Mutating a minibinder against the kinase RsbW

The target is the serine-protein kinase RsbW from Alphaproteobacteria.

Target sequence: MTETAKRGKFALSFRATELEARSGICAVAQELRLQGVSEDTAGDIEIALAEAINNIVEHAYSGIESGNIRVICSFQQSRLDIRVSDKGVPLPAGELPEGAPAVITDDRQDLPEGGFGWFLIRQLTSDIRYDRINGHNRLSMRFDLA

Starting binder sequence: PTFDEIIESFKLLLLYGSKKDLKEFMINVVKNATPESIEEMKRRAKEAKKKGTTEAKLVIIFVAMFAFYYKALNQ

Computed backbone of the complex, before any changes:
Amino acid sequence: MTETAKRGKFALSFRATELEARSGICAVAQELRLQGVSEDTAGDIEIALAEAINNIVEHAYSGIESGNIRVICSFQQSRLDIRVSDKGVPLPAGELPEGAPAVITDDRQDLPEGGFGWFLIRQLTSDIRYDRINGHNRLSMRFDLA
Amino acid sequence: PTFDEIIESFKLLLLYGSKKDLKEFMINVVKNATPESIEEMKRRAKEAKKKGTTEAKLVIIFVAMFAFYYKALNQ
Repeated sequence: MTETAKRGKFALSFRATELEARSGICAVAQELRLQGVSEDTAGDIEIALAEAINNIVEHAYSGIESGNIRVICSFQQSRLDIRVSDKGVPLPAGELPEGAPAVITDDRQDLPEGGFGWFLIRQLTSDIRYDRINGHNRLSMRFDLA
Repeated sequence: PTFDEIIESFKLLLLYGSKKDLKEFMINVVKNATPESIEEMKRRAKEAKKKGTTEAKLVIIFVAMFAFYYKALNQ
């Protein structure tokens, strides 16, 4: 029975390019499935990682030589913590954008700015944090495991 | 197409498509929407807020993006 035993901790690094990012995301998702993560939860994680990592590829290394992206997955009892780090340029203002679009007929209505990546990530995670330390961007995401 | 088929296509575009492909998909869904399909979207969104499944999360995200493009196209 896998839900009471410690699943592994693993890390993966790859170049911040579209091709290597896609390969790296697929490798993480495959390893999560091998570790017993359900197809639904692995799908959530794959989508959230794709958005987070695409932001790094598109923006963090824009105008500079491409660097590496490091992904660390750490299992807890009913939770998975994923940290994504890079040495690219920091997020503007040093914080995560809201990216929260509005539904006109819903009580949460605000006009979206466009760019739904952070809204998507917030919907797929139970917690998300960003910091910039010693030249490293670090995005920490938490997923509840079923 | 059914709403479930729309959500599956949306998921695949999030995973494998370009941002341009996703935008064109959303615009097409908005242009083909009917009052009936919009009411179904609202119902599914309300139901989805009570769930924590991947599909439910995708529904919430989809409806938010739909609302954005709907407003942009009907200004």

All structures and binding outcomes described here come from computation, and none has been measured.

Round 1 applies p.Thr54Ile/p.Ile60Met to helix 4 of the binder. Thr54 rests against target Asp40 and Asp44, hydrogen bonding to the Asp40 backbone and to Asp44, while Ile60 only grazes target Gln123. The pair scores far below the starting design, and no reliable binding pose emerges. Isoleucine lacks threonine's hydroxyl, which may cost the bonds to this acidic patch, but the two mutations cannot be judged separately.

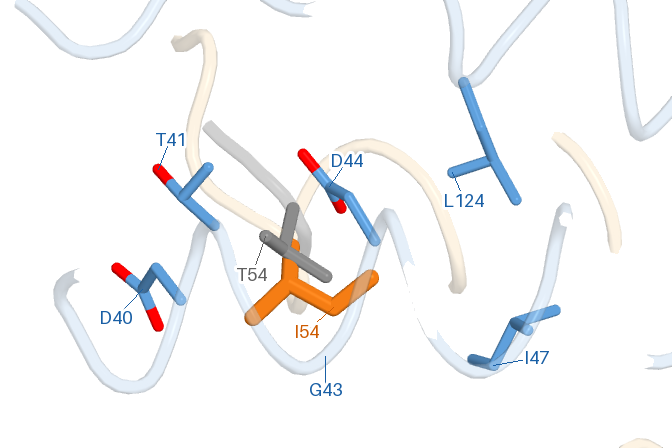
The site of p.Thr54Ile, with the old side chain in gray, the new one in orange, and target residues including Asp40, Asp44 and Ile47 in blue. Here and below, any dashes link polar atoms that lie close in one sampled model; only those that persist from model to model count as bonds in the text.

Round 2 tries p.Met65Phe in helix 4, where the methionine lies against target Phe116. It ranks level with the starting design and is not kept. The new ring also meets Phe116, while binder Ile61 gains contact with target Leu124 and binder Phe68 with target Val103. Either hydrophobic side chain appears adequate here.

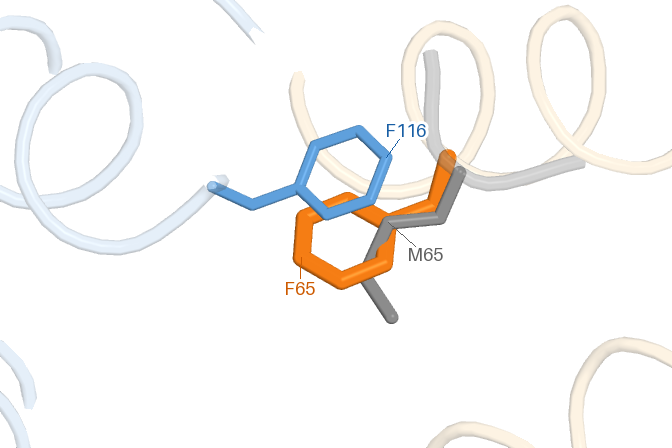
The site of p.Met65Phe, with target Phe116.

In round 3, p.Ala67Met lengthens a helix 4 residue that has no lasting contact with the target. The predicted effect is neutral, and the starting design stays. Methionine finds no consistent partner either, so the added bulk seems to contribute nothing to the interface.

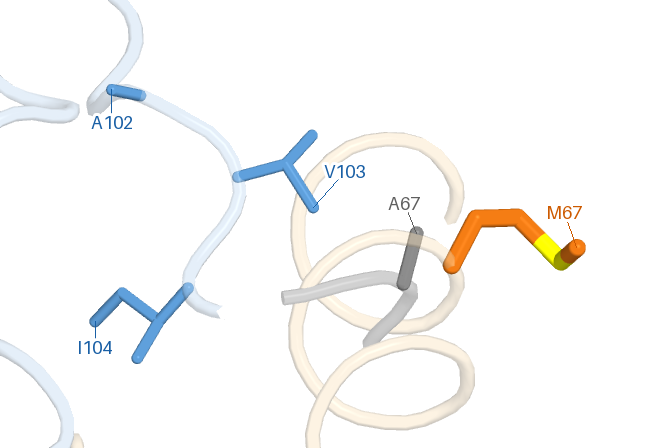
The site of p.Ala67Met, with target Ala102, Val103 and Ile104.

Round 4, p.Ala64Gly, removes a methyl group that sits against target Phe119. The variant scores about the same as the starting design and is set aside. Glycine only brushes Phe119, while binder Ile61 picks up target Leu124. The methyl contact may be worth little, or the new contact may offset its loss.

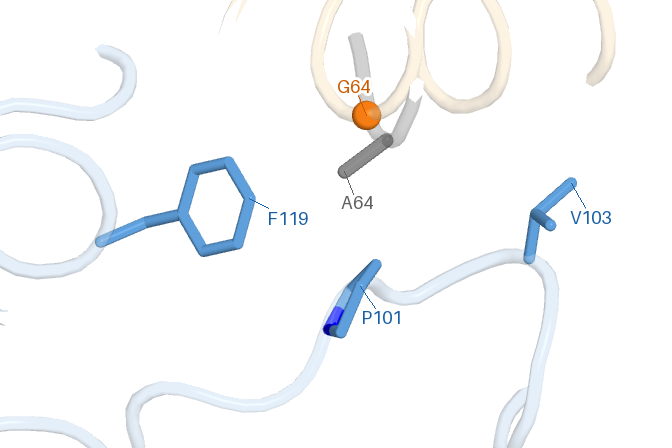
The site of p.Ala64Gly, with target Pro101, Val103 and Phe119.

Round 5 introduces p.Leu22Gln in helix 2, where the leucine makes no persistent target contact. The mutation is favored by the calculation and is carried forward in the best design so far. Gln22 has no regular target partner in this model either, but nearby binder Lys19 moves its salt bridge from target Glu58 to Glu51. The benefit may be indirect, with a polar residue changing how helix 2 settles beside these acidic groups.

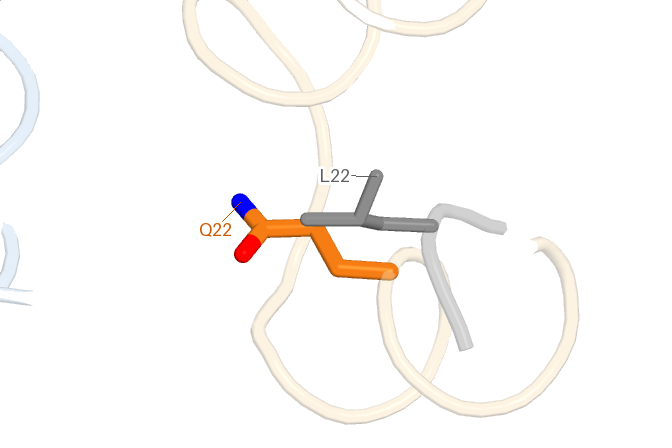
The site of p.Leu22Gln, with no target residue near enough to be drawn.

Round 6 makes p.Thr54Asn, replacing the threonine that hydrogen bonds to target Asp44 and the backbone of target Asp40. It ranks worse than the best design so far and is dropped. Asparagine touches Asp44 and still bonds to it, but the Asp40 bond disappears. Binder Leu58 also loses target Ile47, although binder Ile27 and Ile61 gain target Leu111 and Leu124, respectively. Polarity alone seems insufficient, and threonine's geometry probably lets it serve both aspartates.

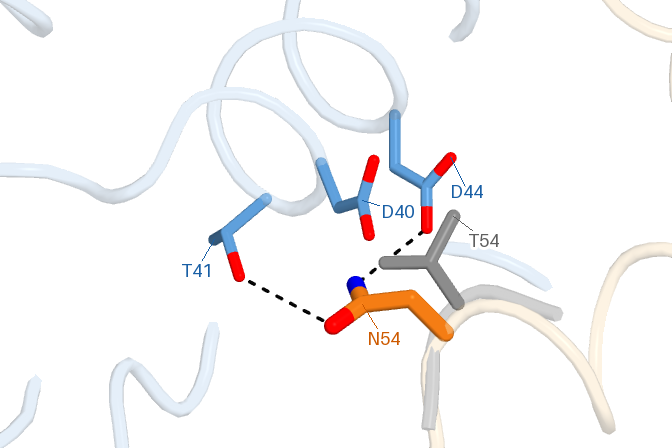
The site of p.Thr54Asn, with the old binder overlaid on the new pose and target Asp40, Thr41 and Asp44.

In round 7, p.Leu73Ile alters a residue near the end of helix 4 that just reaches target Leu111. The ranking is essentially unchanged, so leucine stays. Isoleucine skims target Arg108 and Leu111, and branching probably matters little for such a marginal contact.

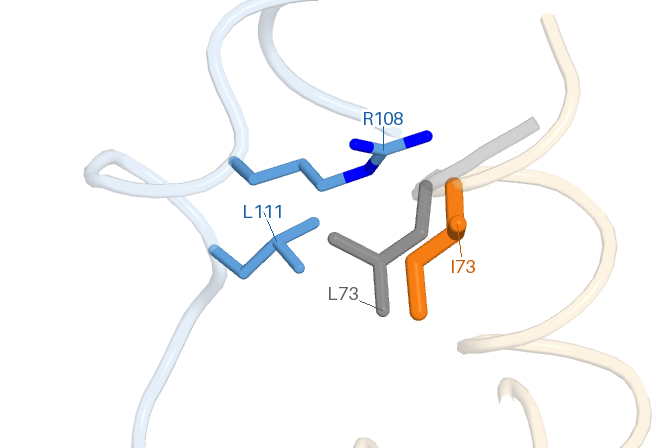
The site of p.Leu73Ile, with target Arg108 and Leu111.

Round 8, p.Phe68Tyr, adds a hydroxyl to a helix 4 ring that contacts target Ile104, Pro112 and Phe116. The calculation has no clear preference, and phenylalanine is retained. Tyrosine keeps Phe116 and trades the other partners for target Leu111, while the backbone of binder Tyr16 gains a hydrogen bond to target Arg22. This largely loop-built surface seems to accommodate either ring.

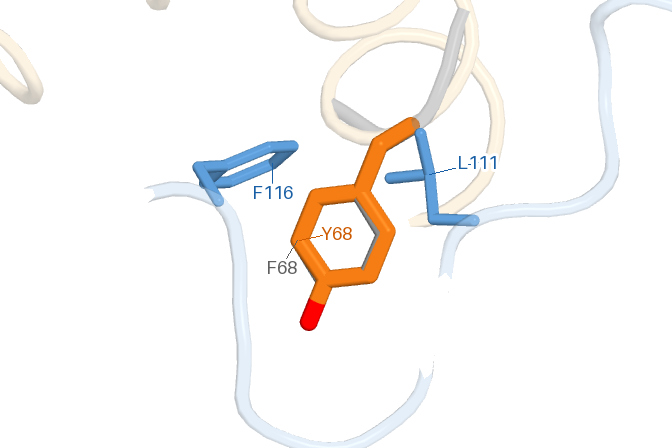
The site of p.Phe68Tyr, with the old binder overlaid on the new pose and target Leu111 and Phe116.

Round 9 tests p.Ile60Leu, at the helix 4 position that lightly touches target Gln123. The predicted effect is strongly negative, and the mutation is discarded. Leucine has no stable target contact, but so small a loss does not explain the result. The shape of isoleucine may matter within the binder itself, which would also fit round 1, where methionine occupies this position.

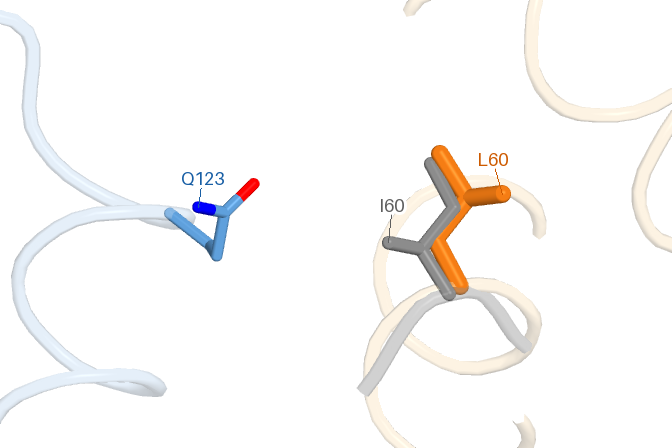
The site of p.Ile60Leu, with target Gln123.

Round 10 brings p.Leu15Met to helix 1. Leu15 nestles against target Glu46 and Ile47, and its backbone hydrogen bonds to target Arg22. The variant scores below the best design so far and is not adopted. Methionine preserves these contacts and binder Thr54 adds packing against target Asp40 and Asp44, but binder Leu58 loses target Ile47. Compact, branched leucine may organize the packing around Ile47 better than a flexible chain does.

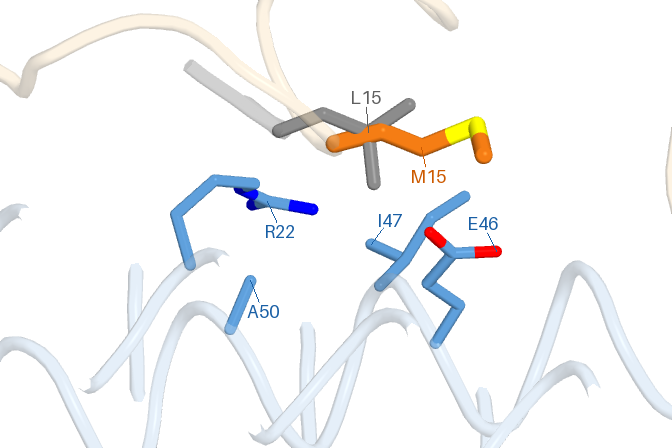
The site of p.Leu15Met, with target Arg22, Glu46, Ile47 and Ala50.

In round 11, p.Tyr69Phe takes the hydroxyl from a helix 4 residue that hydrogen bonds to the backbone of target Pro112. The result is on a par with the best design so far, which is retained. Phenylalanine has no enduring target contact, while the backbone of binder Tyr16 gains a bond to target Arg22. The Pro112 bond appears dispensable, or at least replaceable.

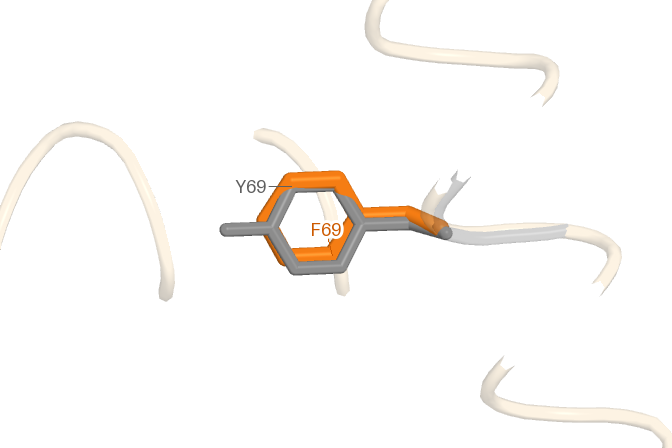
The site of p.Tyr69Phe, with the old binder overlaid on the new pose and no target residue near enough to be drawn.

Round 12 places p.Gln75Asp at the binder's C terminus, where glutamine makes glancing contact with target Arg108. The predicted effect is negligible, and glutamine stays. Aspartate could in principle pair with the arginine, but it forms no lasting contact, perhaps because a chain end and a target loop are too mobile to hold a salt bridge.

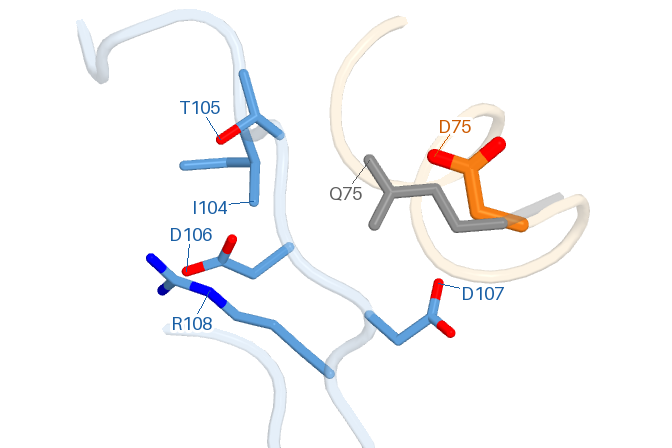
The site of p.Gln75Asp, with target residues Ile104 through Arg108.

Round 13 combines p.Leu15Trp/p.Gln75Trp. Leu15 contacts target Glu46 and Ile47 and bonds through its backbone to target Arg22, whereas Gln75 scarcely reaches target Arg108. The combination is heavily disfavored by the calculation and is dropped. The model cannot place this binder with confidence. Crowding by tryptophan at the closely packed position 15 is plausible, though its effect is not isolated.

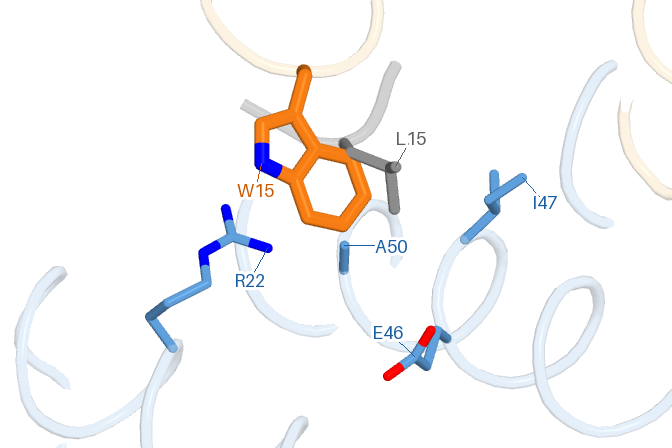
The site of p.Leu15Trp, with target Arg22, Glu46, Ile47 and Ala50.

Round 14, p.Tyr16Asn, replaces a helix 1 ring that leans on target Arg22. It ranks worse than the best design so far, so tyrosine remains. Asparagine makes no consistent target contact. An aromatic ring offers arginine a broad surface to lie against, which the short amide probably cannot supply.

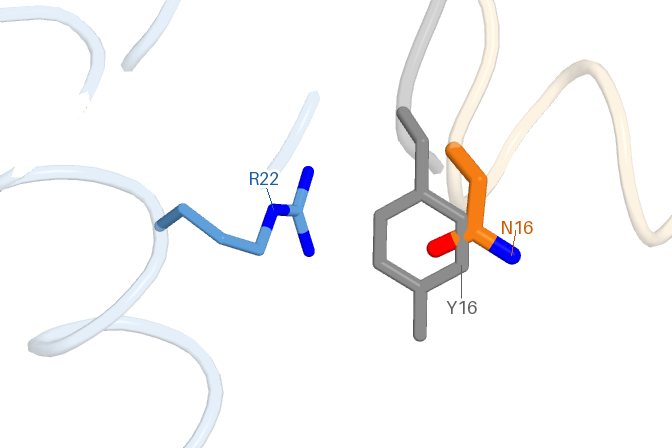
The site of p.Tyr16Asn, with target Arg22.

Round 15 pairs p.Leu14Pro/p.Ala64Arg. Leu14, in helix 1, contacts target Ile47 and Leu120, and Ala64 meets target Phe119. The variant scores far below the best design so far and is discarded. No trustworthy pose is available to inspect. Proline could distort helix 1, and arginine could force bulk and charge against a hydrophobic surface, so either or both may be responsible.

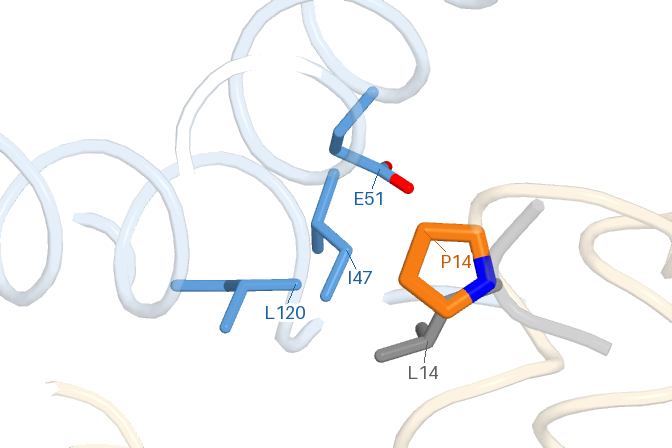
The site of p.Leu14Pro, with target Ile47, Glu51 and Leu120.

In round 16, p.Leu15Trp/p.Ala64Tyr replaces the leucine that engages target Arg22, Glu46 and Ile47 and the alanine beside target Phe119. The predicted effect is large and negative, and neither mutation is kept. Trp15 retains only Glu46, losing Ile47 and the backbone bond to Arg22, while Tyr64 touches target Phe116 and Phe119. Two large rings may prevent the helices from seating closely. Tryptophan at 15 is again suspect, but again has not been tested alone.

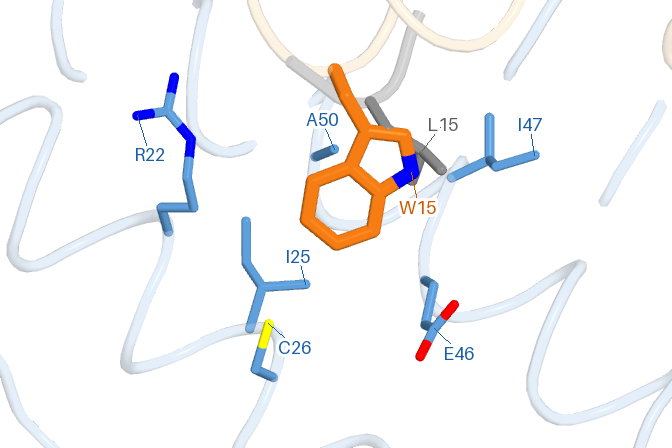
The site of p.Leu15Trp, with target residues including Arg22, Ile25, Glu46 and Ile47.

Round 17 applies p.Lys19Ser/p.Met65Leu. Lys19, in helix 2, forms a salt bridge with target Glu51, and Met65 lies against target Phe116. The pair scores above the best design so far, and both mutations are carried forward. Ser19 hydrogen bonds to target Glu58 through both side chain and backbone and touches target Gly114, while Leu65 spans target Phe116 and Phe119. Binder Gln22 gains Phe116 as binder Phe68 loses it. In addition, the backbone of binder Thr54 bonds to target Asp40, and binder Lys57 settles against target Asp44. Short-range hydrogen bonding and broader hydrophobic contact could each help, and the credit cannot be divided.

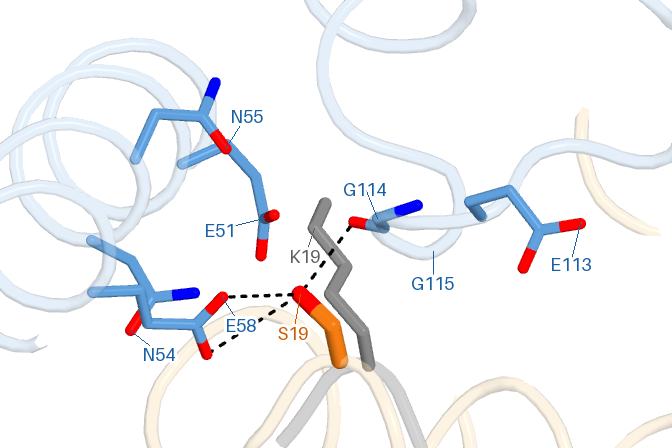
The site of p.Lys19Ser, with target residues including Glu51, Asn54, Glu58 and Gly114.

Round 18 makes p.Met26Leu in helix 2, where methionine contacts target Phe116. It ranks better than the best design so far and is kept. Leucine has the same partner. The backbone hydrogen bond to target Arg22 passes from binder Leu15 to Tyr16, and binder Tyr69 loses contact with Phe116. These shifts do not clearly explain the gain, though the less flexible leucine may fit the ring at a lower entropic cost.

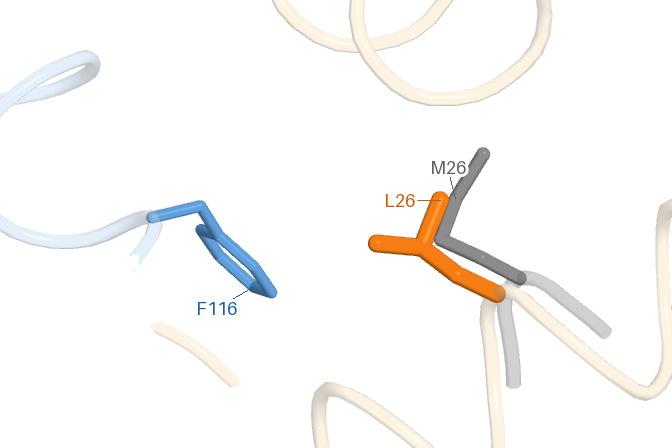
The site of p.Met26Leu, with target Phe116.

The best design overall carries p.Lys19Ser/p.Leu22Gln/p.Met26Leu/p.Met65Leu. It ranks far better than the starting design, and its interface is predicted with confidence.

Final binder sequence: PTFDEIIESFKLLLLYGSSKDQKEFLINVVKNATPESIEEMKRRAKEAKKKGTTEAKLVIIFVALFAFYYKALNQ

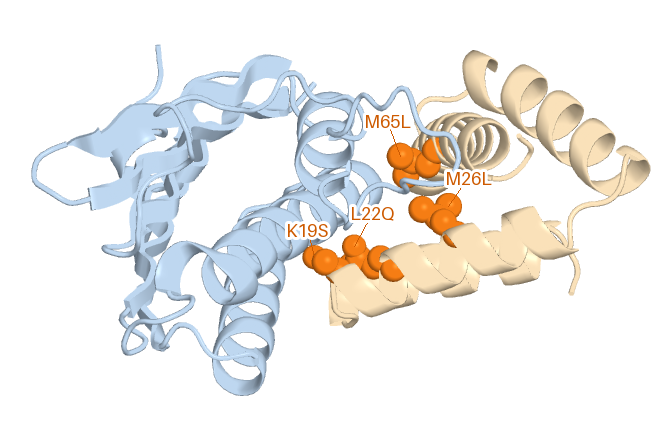
The whole final complex, with the target in pale blue, the binder in pale orange, and side chains that differ from the start as orange spheres.

For this target, the predictions favor a binder that covers two hydrophobic patches with closely fitting side chains. Binder Leu14, Leu15, Leu58 and Ile61 cover the patch formed by target Ile47, Leu120 and Leu124. Binder Phe10, Gln22, Leu26 and Leu65 surround target Phe116, while Ile61, Ala64 and Leu65 meet target Phe119. Leucine is preferred to methionine at binder positions 15 and 26. Position 65 accepts several hydrophobic residues, 64 accepts small ones, and 68 takes either aromatic ring tested.

Around these patches, the predictions favor polar groups matched to the target's acidic helix. Binder Thr54 bonds to target Asp40 and Asp44, with binder Lys57 forming a salt bridge to the latter. Binder Ser19 bonds to target Asn54 and Glu58, and in the final model binder Gln22 bonds to target Glu51. The ring of binder Tyr16 against target Arg22 is worth keeping, as is binder Ile60 despite its slight contact. The calculations caution against tryptophan at binder position 15, proline at 14 and large residues at 64, although each appears only in a double mutation, and they show no gain from the single mutations tried at the peripheral positions 67, 69, 73 and 75.